# Tuning a nanobody against an IraD/Gp25-like domain

A tyrosine juts from a helix of this IraD/Gp25-like domain-containing protein, offering a broad aromatic face among small alanines and a glycine. Beside the helix runs a strand with backbone available for hydrogen bonding. The starting nanobody was modelled across both features. All structures and binding outcomes here were computed, not measured.

Target sequence: MIGMDRRTGQPLSGLAHLKQSIEDILSTPLGSRRMRPEYGSRLRRMVDLPLTEGWKSAVQAEVAYALGRWEPRIRLQSVKVVAVLGGSVTLLLRGIYQNNDVQLEVQP

Starting nanobody: EVQLVESGGGLVQAGGSLGLSCSASGLTSGIIIMGWYRQAPGKQREFVARIESKGDTDYADTVKGRFTISRDNAKNTVYLQMNSLKPEDTAVYYCSSLDKGGGVYWGQGTLVTVSS

Predicted starting complex, target first:
Amino acid sequence: MIGMDRRTGQPLSGLAHLKQSIEDILSTPLGSRRMRPEYGSRLRRMVDLPLTEGWKSAVQAEVAYALGRWEPRIRLQSVKVVAVLGGSVTLLLRGIYQNNDVQLEVQP
Amino acid sequence: EVQLVESGGGLVQAGGSLGLSCSASGLTSGIIIMGWYRQAPGKQREFVARIESKGDTDYADTVKGRFTISRDNAKNTVYLQMNSLKPEDTAVYYCSSLDKGGGVYWGQGTLVTVSS
């Protein structure tokens, strides 16, 4: 369920922008932004690696770190890899956005 | 489930130093990263520093060379030594942890005020 503003009862403003920002951060290779080379994540490289015992944990850690650094509008509470198919991952993110619980599914 | 408690916040004059600590309790065996964030009045929360269980560290550019993060794995405690403090460092400082299962935990915050 998409989050609702508890005060007004309307869909949270900017959720589409939040999701777009999250996908941009996670899909941007480190060093690829000339003016901000630290922006992004290592996620694209990691999804090509073998699915070893520690792989899922490492992916979740990289996602949490990158979003913690670059997307302050969400207070992240959980990152779960919920599907891996064809060199891509599906992530379920849970956190607080504009004082409301939100859950976002992203496939960066 | 992990509970995080920060301590060490207070009032300090510009140019001074202050050490923060954060203790983790509960199901701490899965913690792989601990770190610090801060939020100044009227601003968004920002990354300050993180440390992985193996000791690798990373810092925001605004604090490099002035702040040092360290950890005591036996005590599940992370420290932030803040030197050469500036009024711009005034903020509530939050401890955060990430566990192997993807859980992200946050402390209640400790206030640091740097007076000019």

Residues are numbered sequentially along each chain, not by an antibody scheme. That tyrosine is the target's Y65, and the binder's F47, R50 and D58 gathered around it. The binder's CDR3 loop followed target residues L76 to K80. Each candidate was compared with the parent, the best design up to that point.

## G102V

With G102V in CDR3, computed binding went down sharply. The binder's glycine had paired its backbone with the target's V79, but the valine candidate had no reliable placement. A branched side chain may have crowded the loop or restricted its shape.

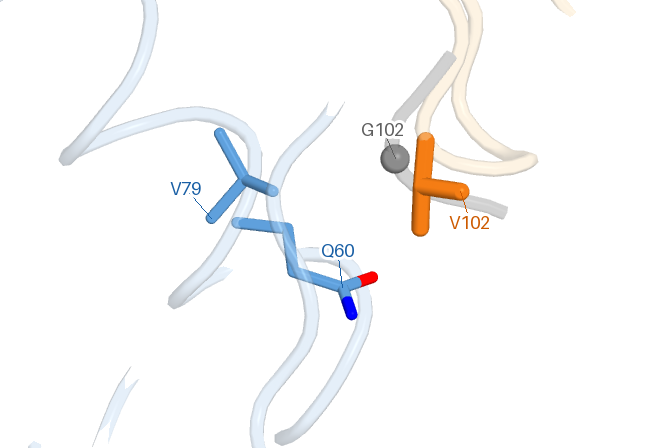
G102V near target Q60 and V79, with the old side chain gray, the new one orange and target residues blue. Dashes in these pictures mark polar contacts in a single prediction; some don't hold up in repeat predictions, and the text doesn't count them.

## D58E+G102V

This pair was predicted to bind far more weakly. In CDR2, D58 had made a hydrogen bond to target Y65 and a salt bridge to R69. No dependable pose emerged, but valine alone had done the same, so little could be learned about glutamate.

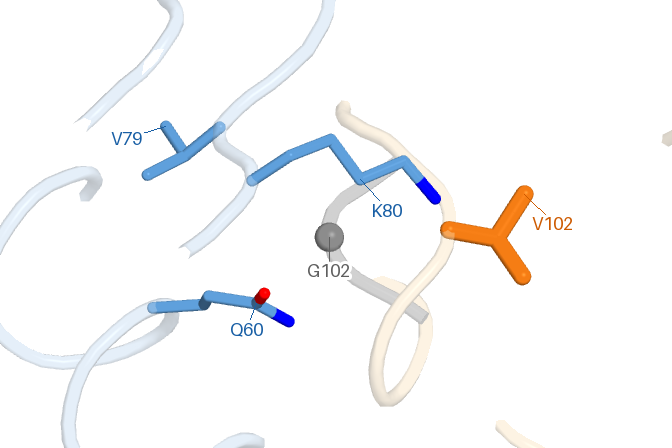
G102V overlaid on the parent's pose, near target Q60, V79 and K80.

## Y59R+G102E

Y59R+G102E was predicted to weaken binding greatly. CDR2's Y59 had only grazed target R69, whereas G102 had bonded to the strand. That made G102E the likelier cause, though the unresolved complex could not separate the swaps.

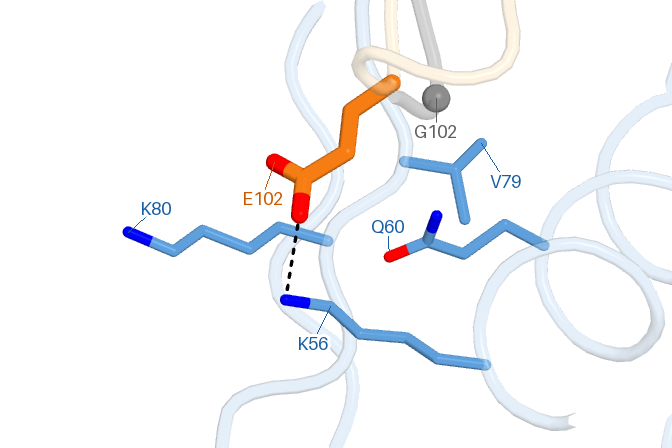
G102E beside target K56, Q60, V79 and K80.

## Y59N+L98H

Computed binding held about level with Y59N+L98H. Asparagine skimmed target R69 much as tyrosine had. In CDR3, leucine had rested on the target's A61 and A64, while histidine lay against A64 and Y65, apparently trading one helix contact for another. The parent stayed.

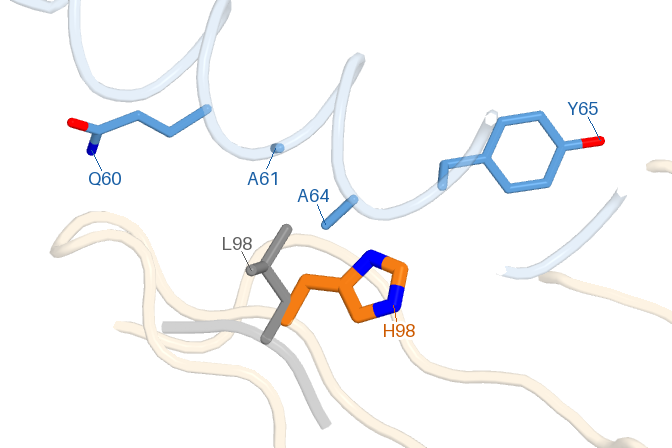
L98H with target Q60, A61, A64 and Y65.

## V104I

The CDR3 swap V104I was predicted to bind more tightly. Like valine, isoleucine sat against target L76 and Q77 and paired its backbone with Q77. The contacts were unchanged, but the extra carbon may have filled the space better while preserving a branched shape suited to strands. This became the parent.

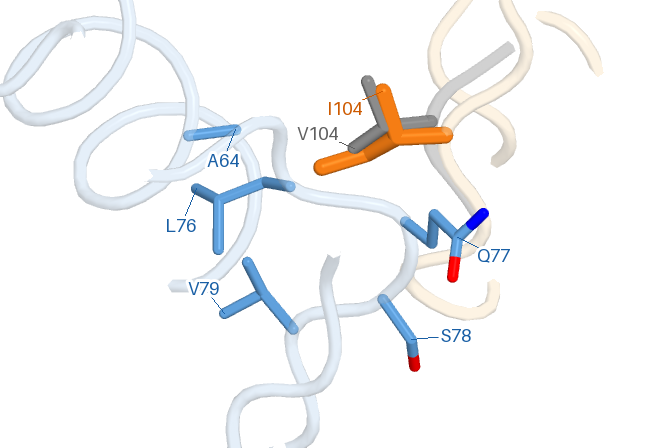
V104I among target A64, L76, Q77, S78 and V79.

## R50W+G102Y

Computed binding fell steeply with R50W+G102Y. CDR2's R50 had leaned on target Y65, close to the similarly charged R42. Tryptophan removed that positive charge, but with the strand-pairing G102 also replaced and no credible pose, any benefit was impossible to see.

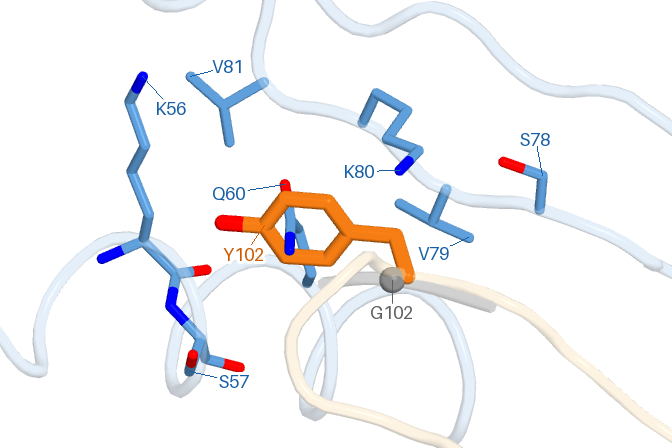
G102Y overlaid on the parent's pose, near target K56, S57, Q60 and S78 to V81.

## G102S

On its own, G102S was predicted to weaken binding severely. The parent's backbone pairing with target V79 gave way to an uncertain placement. Serine is small, which suggested that the loop needed either glycine's unusual backbone freedom or its complete lack of a side chain.

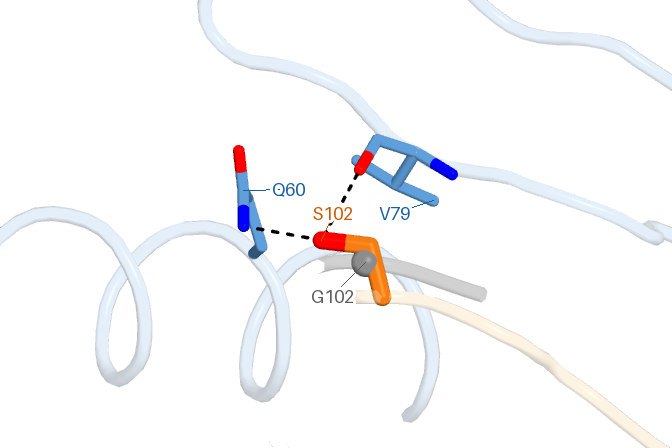
G102S next to target Q60 and V79.

## I32Q+G102N

I32Q+G102N was predicted to bind much more weakly, and no trustworthy complex formed. CDR1's I32 had merely brushed target S57 and A61. Asparagine can adopt some backbone shapes typical of glycine, yet it did not stand in for G102 in this pairing.

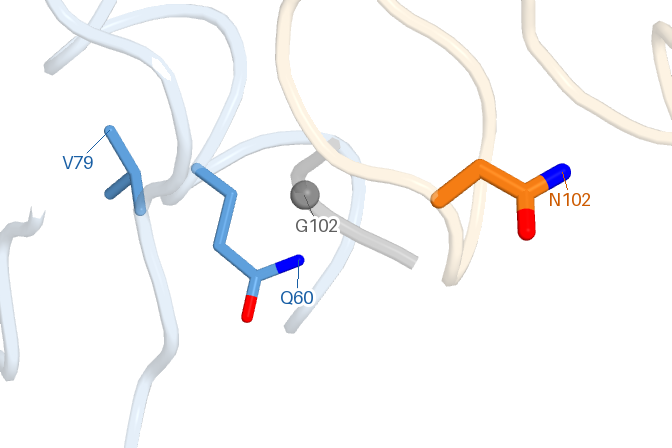
G102N overlaid on the parent's pose, near target Q60 and V79.

## I32V+I33M

Computed binding went up with I32V+I33M in CDR1. Position 32 stayed marginal, but where I33 had scarcely reached target A61, methionine settled onto A64 and Y65. Its long, flexible, nonpolar chain plausibly suited that surface, though neither swap was tested alone.

Elsewhere, the binder's I104 gained contact with S78, while L98 lost A64 and G101 lost its backbone hydrogen bond to K80. Both swaps were carried forward.

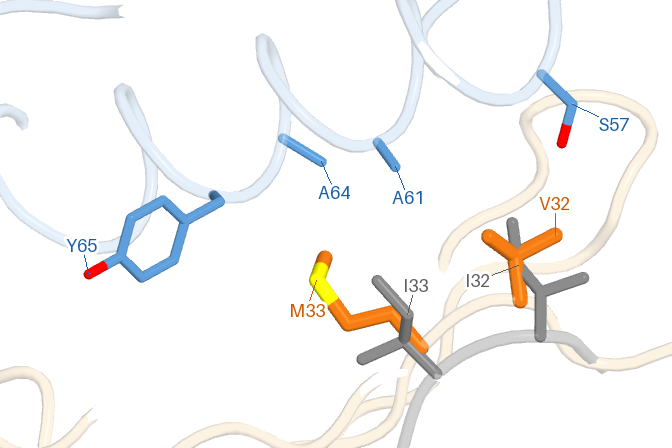
I33M and I32V facing target S57, A61, A64 and Y65.

## G102K+G103S

These neighboring CDR3 swaps sent computed binding far down. G102 had bonded to target V79, while G103 had lain lightly against Q77. The candidate lacked a convincing pose, and given the earlier single swaps, losing G102 could have been enough.

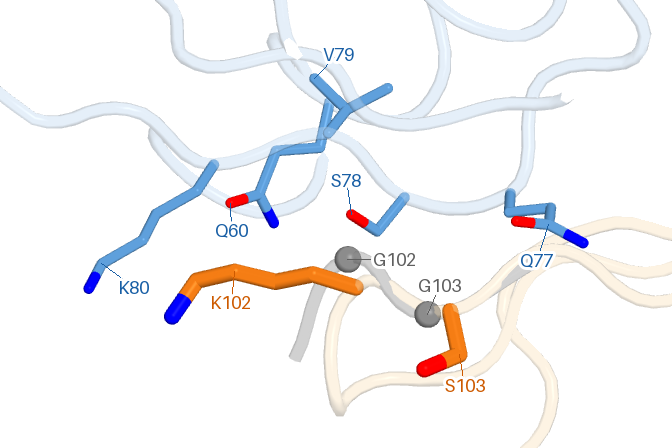
G102K and G103S near target Q60 and Q77 to K80.

## G30P+G103N

G30P+G103N was predicted to strengthen binding. Asparagine replaced glycine's faint contact with target Q77 with a hydrogen bond to K80, and the binder's G101 regained its own bond to that lysine. CDR1 position 30 had no lasting target contact before or after. The new bonds offered a likely explanation, although proline may have helped by stiffening its loop. The pair became the parent.

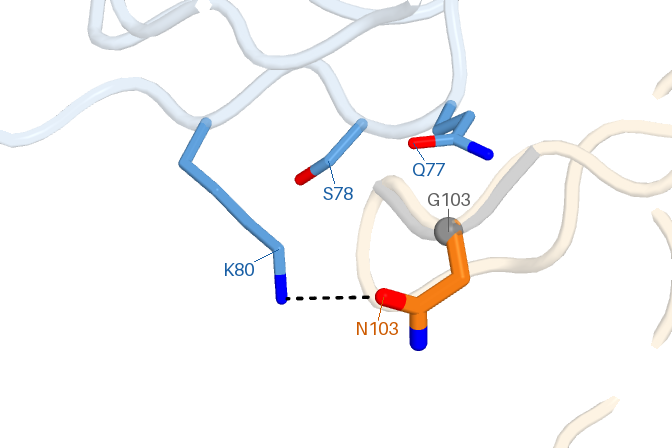
G103N alongside target Q77, S78 and K80.

## L98N

L98N was predicted to bind more weakly. Leucine had pressed against target A61, but the shorter, polar asparagine only skimmed A61 and A64. The binder's M33 also lost A64, and D58 lost its packing on Y65. A restored salt bridge from D58 to R69 and a contact from I104 to A64 did not compensate, suggesting that helix coverage mattered more.

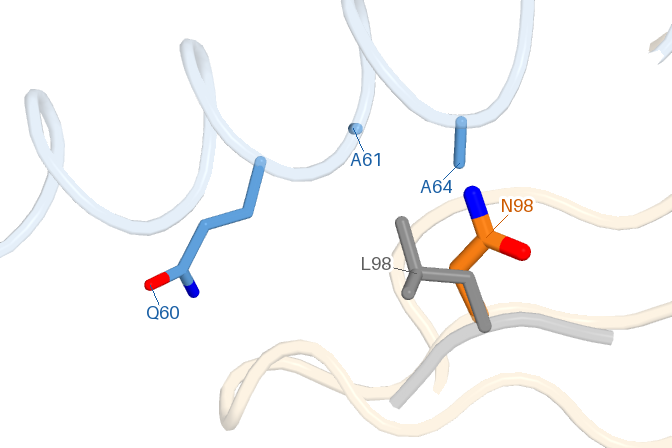
L98N near target Q60, A61 and A64.

## K100R

K100R left computed binding essentially unchanged. This CDR3 lysine had initially made a backbone hydrogen bond to target S57, but in the current parent it only grazed S57 and Q60. Arginine did likewise and was not kept.

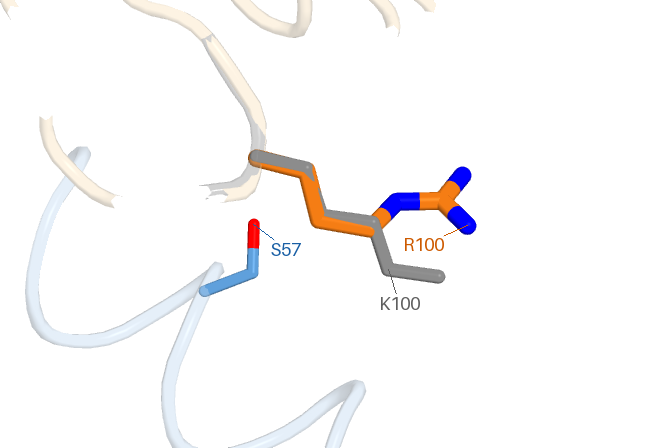
K100R beside target S57.

## D58E+K100L

This candidate was predicted to bind about as well as the parent. The longer glutamate kept aspartate's contact with target Y65 and added a salt bridge to R42, while leucine remained as peripheral as lysine. Exposed salt bridges often gain little over contact with water, which may explain the result. Neither swap was retained.

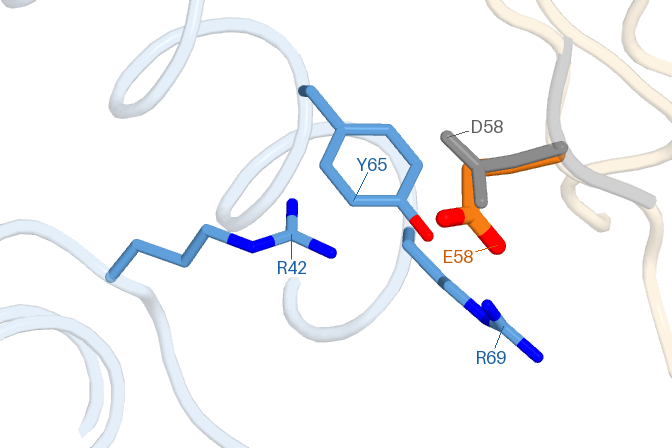
D58E among target R42, Y65 and R69.

## D58E+N103F

Computed binding hardly moved with D58E+N103F, so the parent stood. Glutamate lay on target Y65, this time without the salt bridge. Phenylalanine exchanged asparagine's hydrogen bond for packing against S78 and K80, and the binder's G101 lost its bond to K80. Added surface contact may have offset the missing polar bonds.

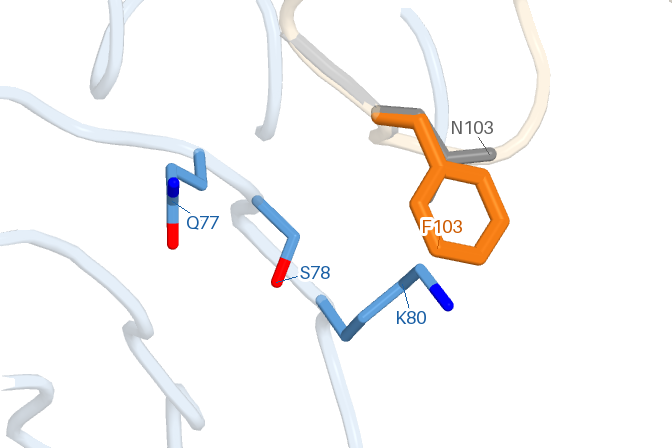
N103F by target Q77, S78 and K80.

## R50F+I104T

R50F+I104T was predicted to weaken binding drastically. R50 had covered part of target Y65, and I104 had nestled against L76 and Q77, but the candidate found no reliable pose. Threonine kept the branching while giving up nonpolar bulk, a plausible cost, though phenylalanine could also have been responsible.

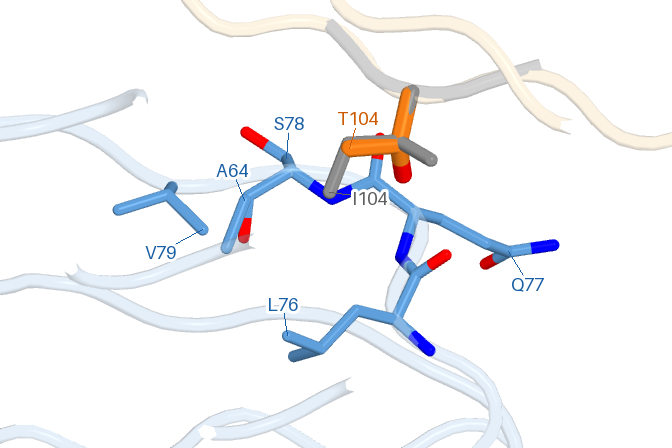
I104T overlaid on the parent's pose, near target A64 and L76 to V79.

## R50W+I104N

Computed binding dropped a long way with R50W+I104N, and the placement was unresolved. Again, an aromatic replaced the arginine on target Y65 while a polar residue replaced the isoleucine on L76. Either change, or both, could have disrupted the fit.

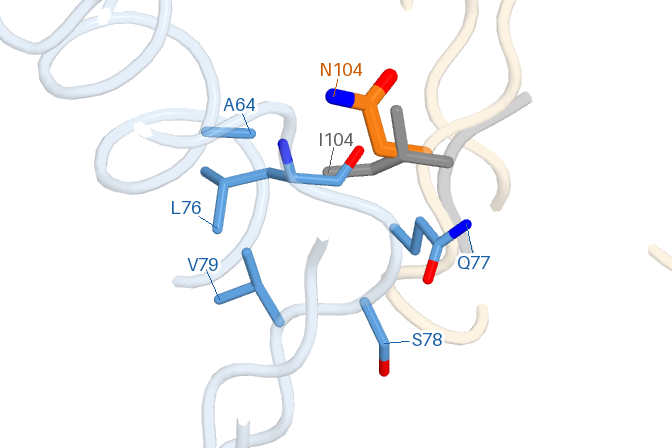
I104N overlaid on the parent's pose, near target A64 and L76 to V79.

## G101S+G102E

G101S+G102E was predicted to bind far more weakly, although it did retain a pose. Glutamate kept the backbone pairing with target V79, added a backbone hydrogen bond to S78 and lay against Q60 and K80. Serine lost glycine's bond to K80, and the binder's M33 slipped off A64. The added contacts may have come at the price of a strained loop.

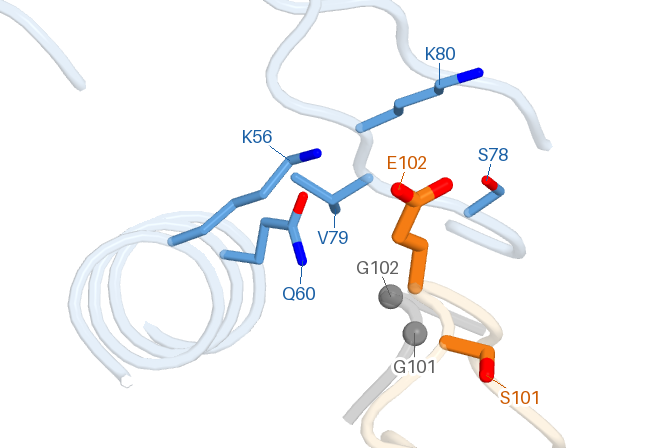
G102E and G101S with target K56, Q60, S78, V79 and K80.

## The resulting design

The best design carried G30P+I32V+I33M+G103N+V104I. It had a confidently modelled interface and was predicted to bind far more tightly than the starting nanobody.

Final sequence: EVQLVESGGGLVQAGGSLGLSCSASGLTSPIVMMGWYRQAPGKQREFVARIESKGDTDYADTVKGRFTISRDNAKNTVYLQMNSLKPEDTAVYYCSSLDKGGNIYWGQGTLVTVSS

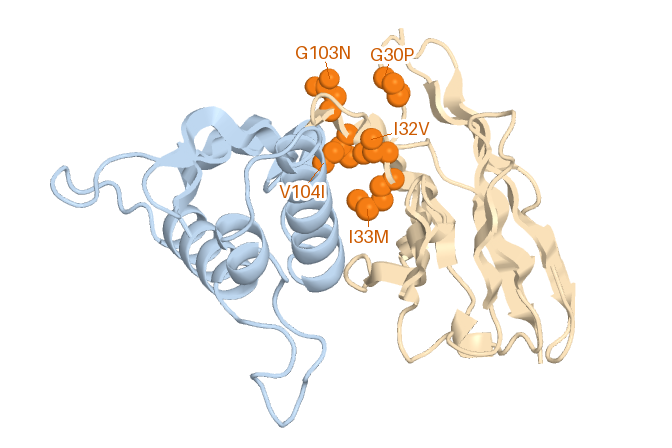
The final complex, with the target pale blue, the binder pale orange and changed side chains as orange spheres.

## What this target wants

Along the target's strand, the predictions favor glycine at binder position 102, paired with V79, and a branched nonpolar residue at 104, where isoleucine outperformed valine. G101 and N103 supplied hydrogen bonds to K80, though phenylalanine at 103 did comparably alongside D58E.

On the helix, they favor side chains that cover A61, A64 and Y65: methionine at binder position 33, introduced with I32V, and leucine at 98, where histidine also seemed tolerated. The binder's framework added F47 on Y65 and R69, Y37 on G68, Q44 on P72, and R45 and W106 bonding to the backbone of I74 and L76. These positions were never varied. Swaps at 58 and 100 brought no predicted gain.

Above all, the predictions argue against replacing G102. They also disfavor asparagine at 98, and combining an aromatic at 50 with a polar residue at 104.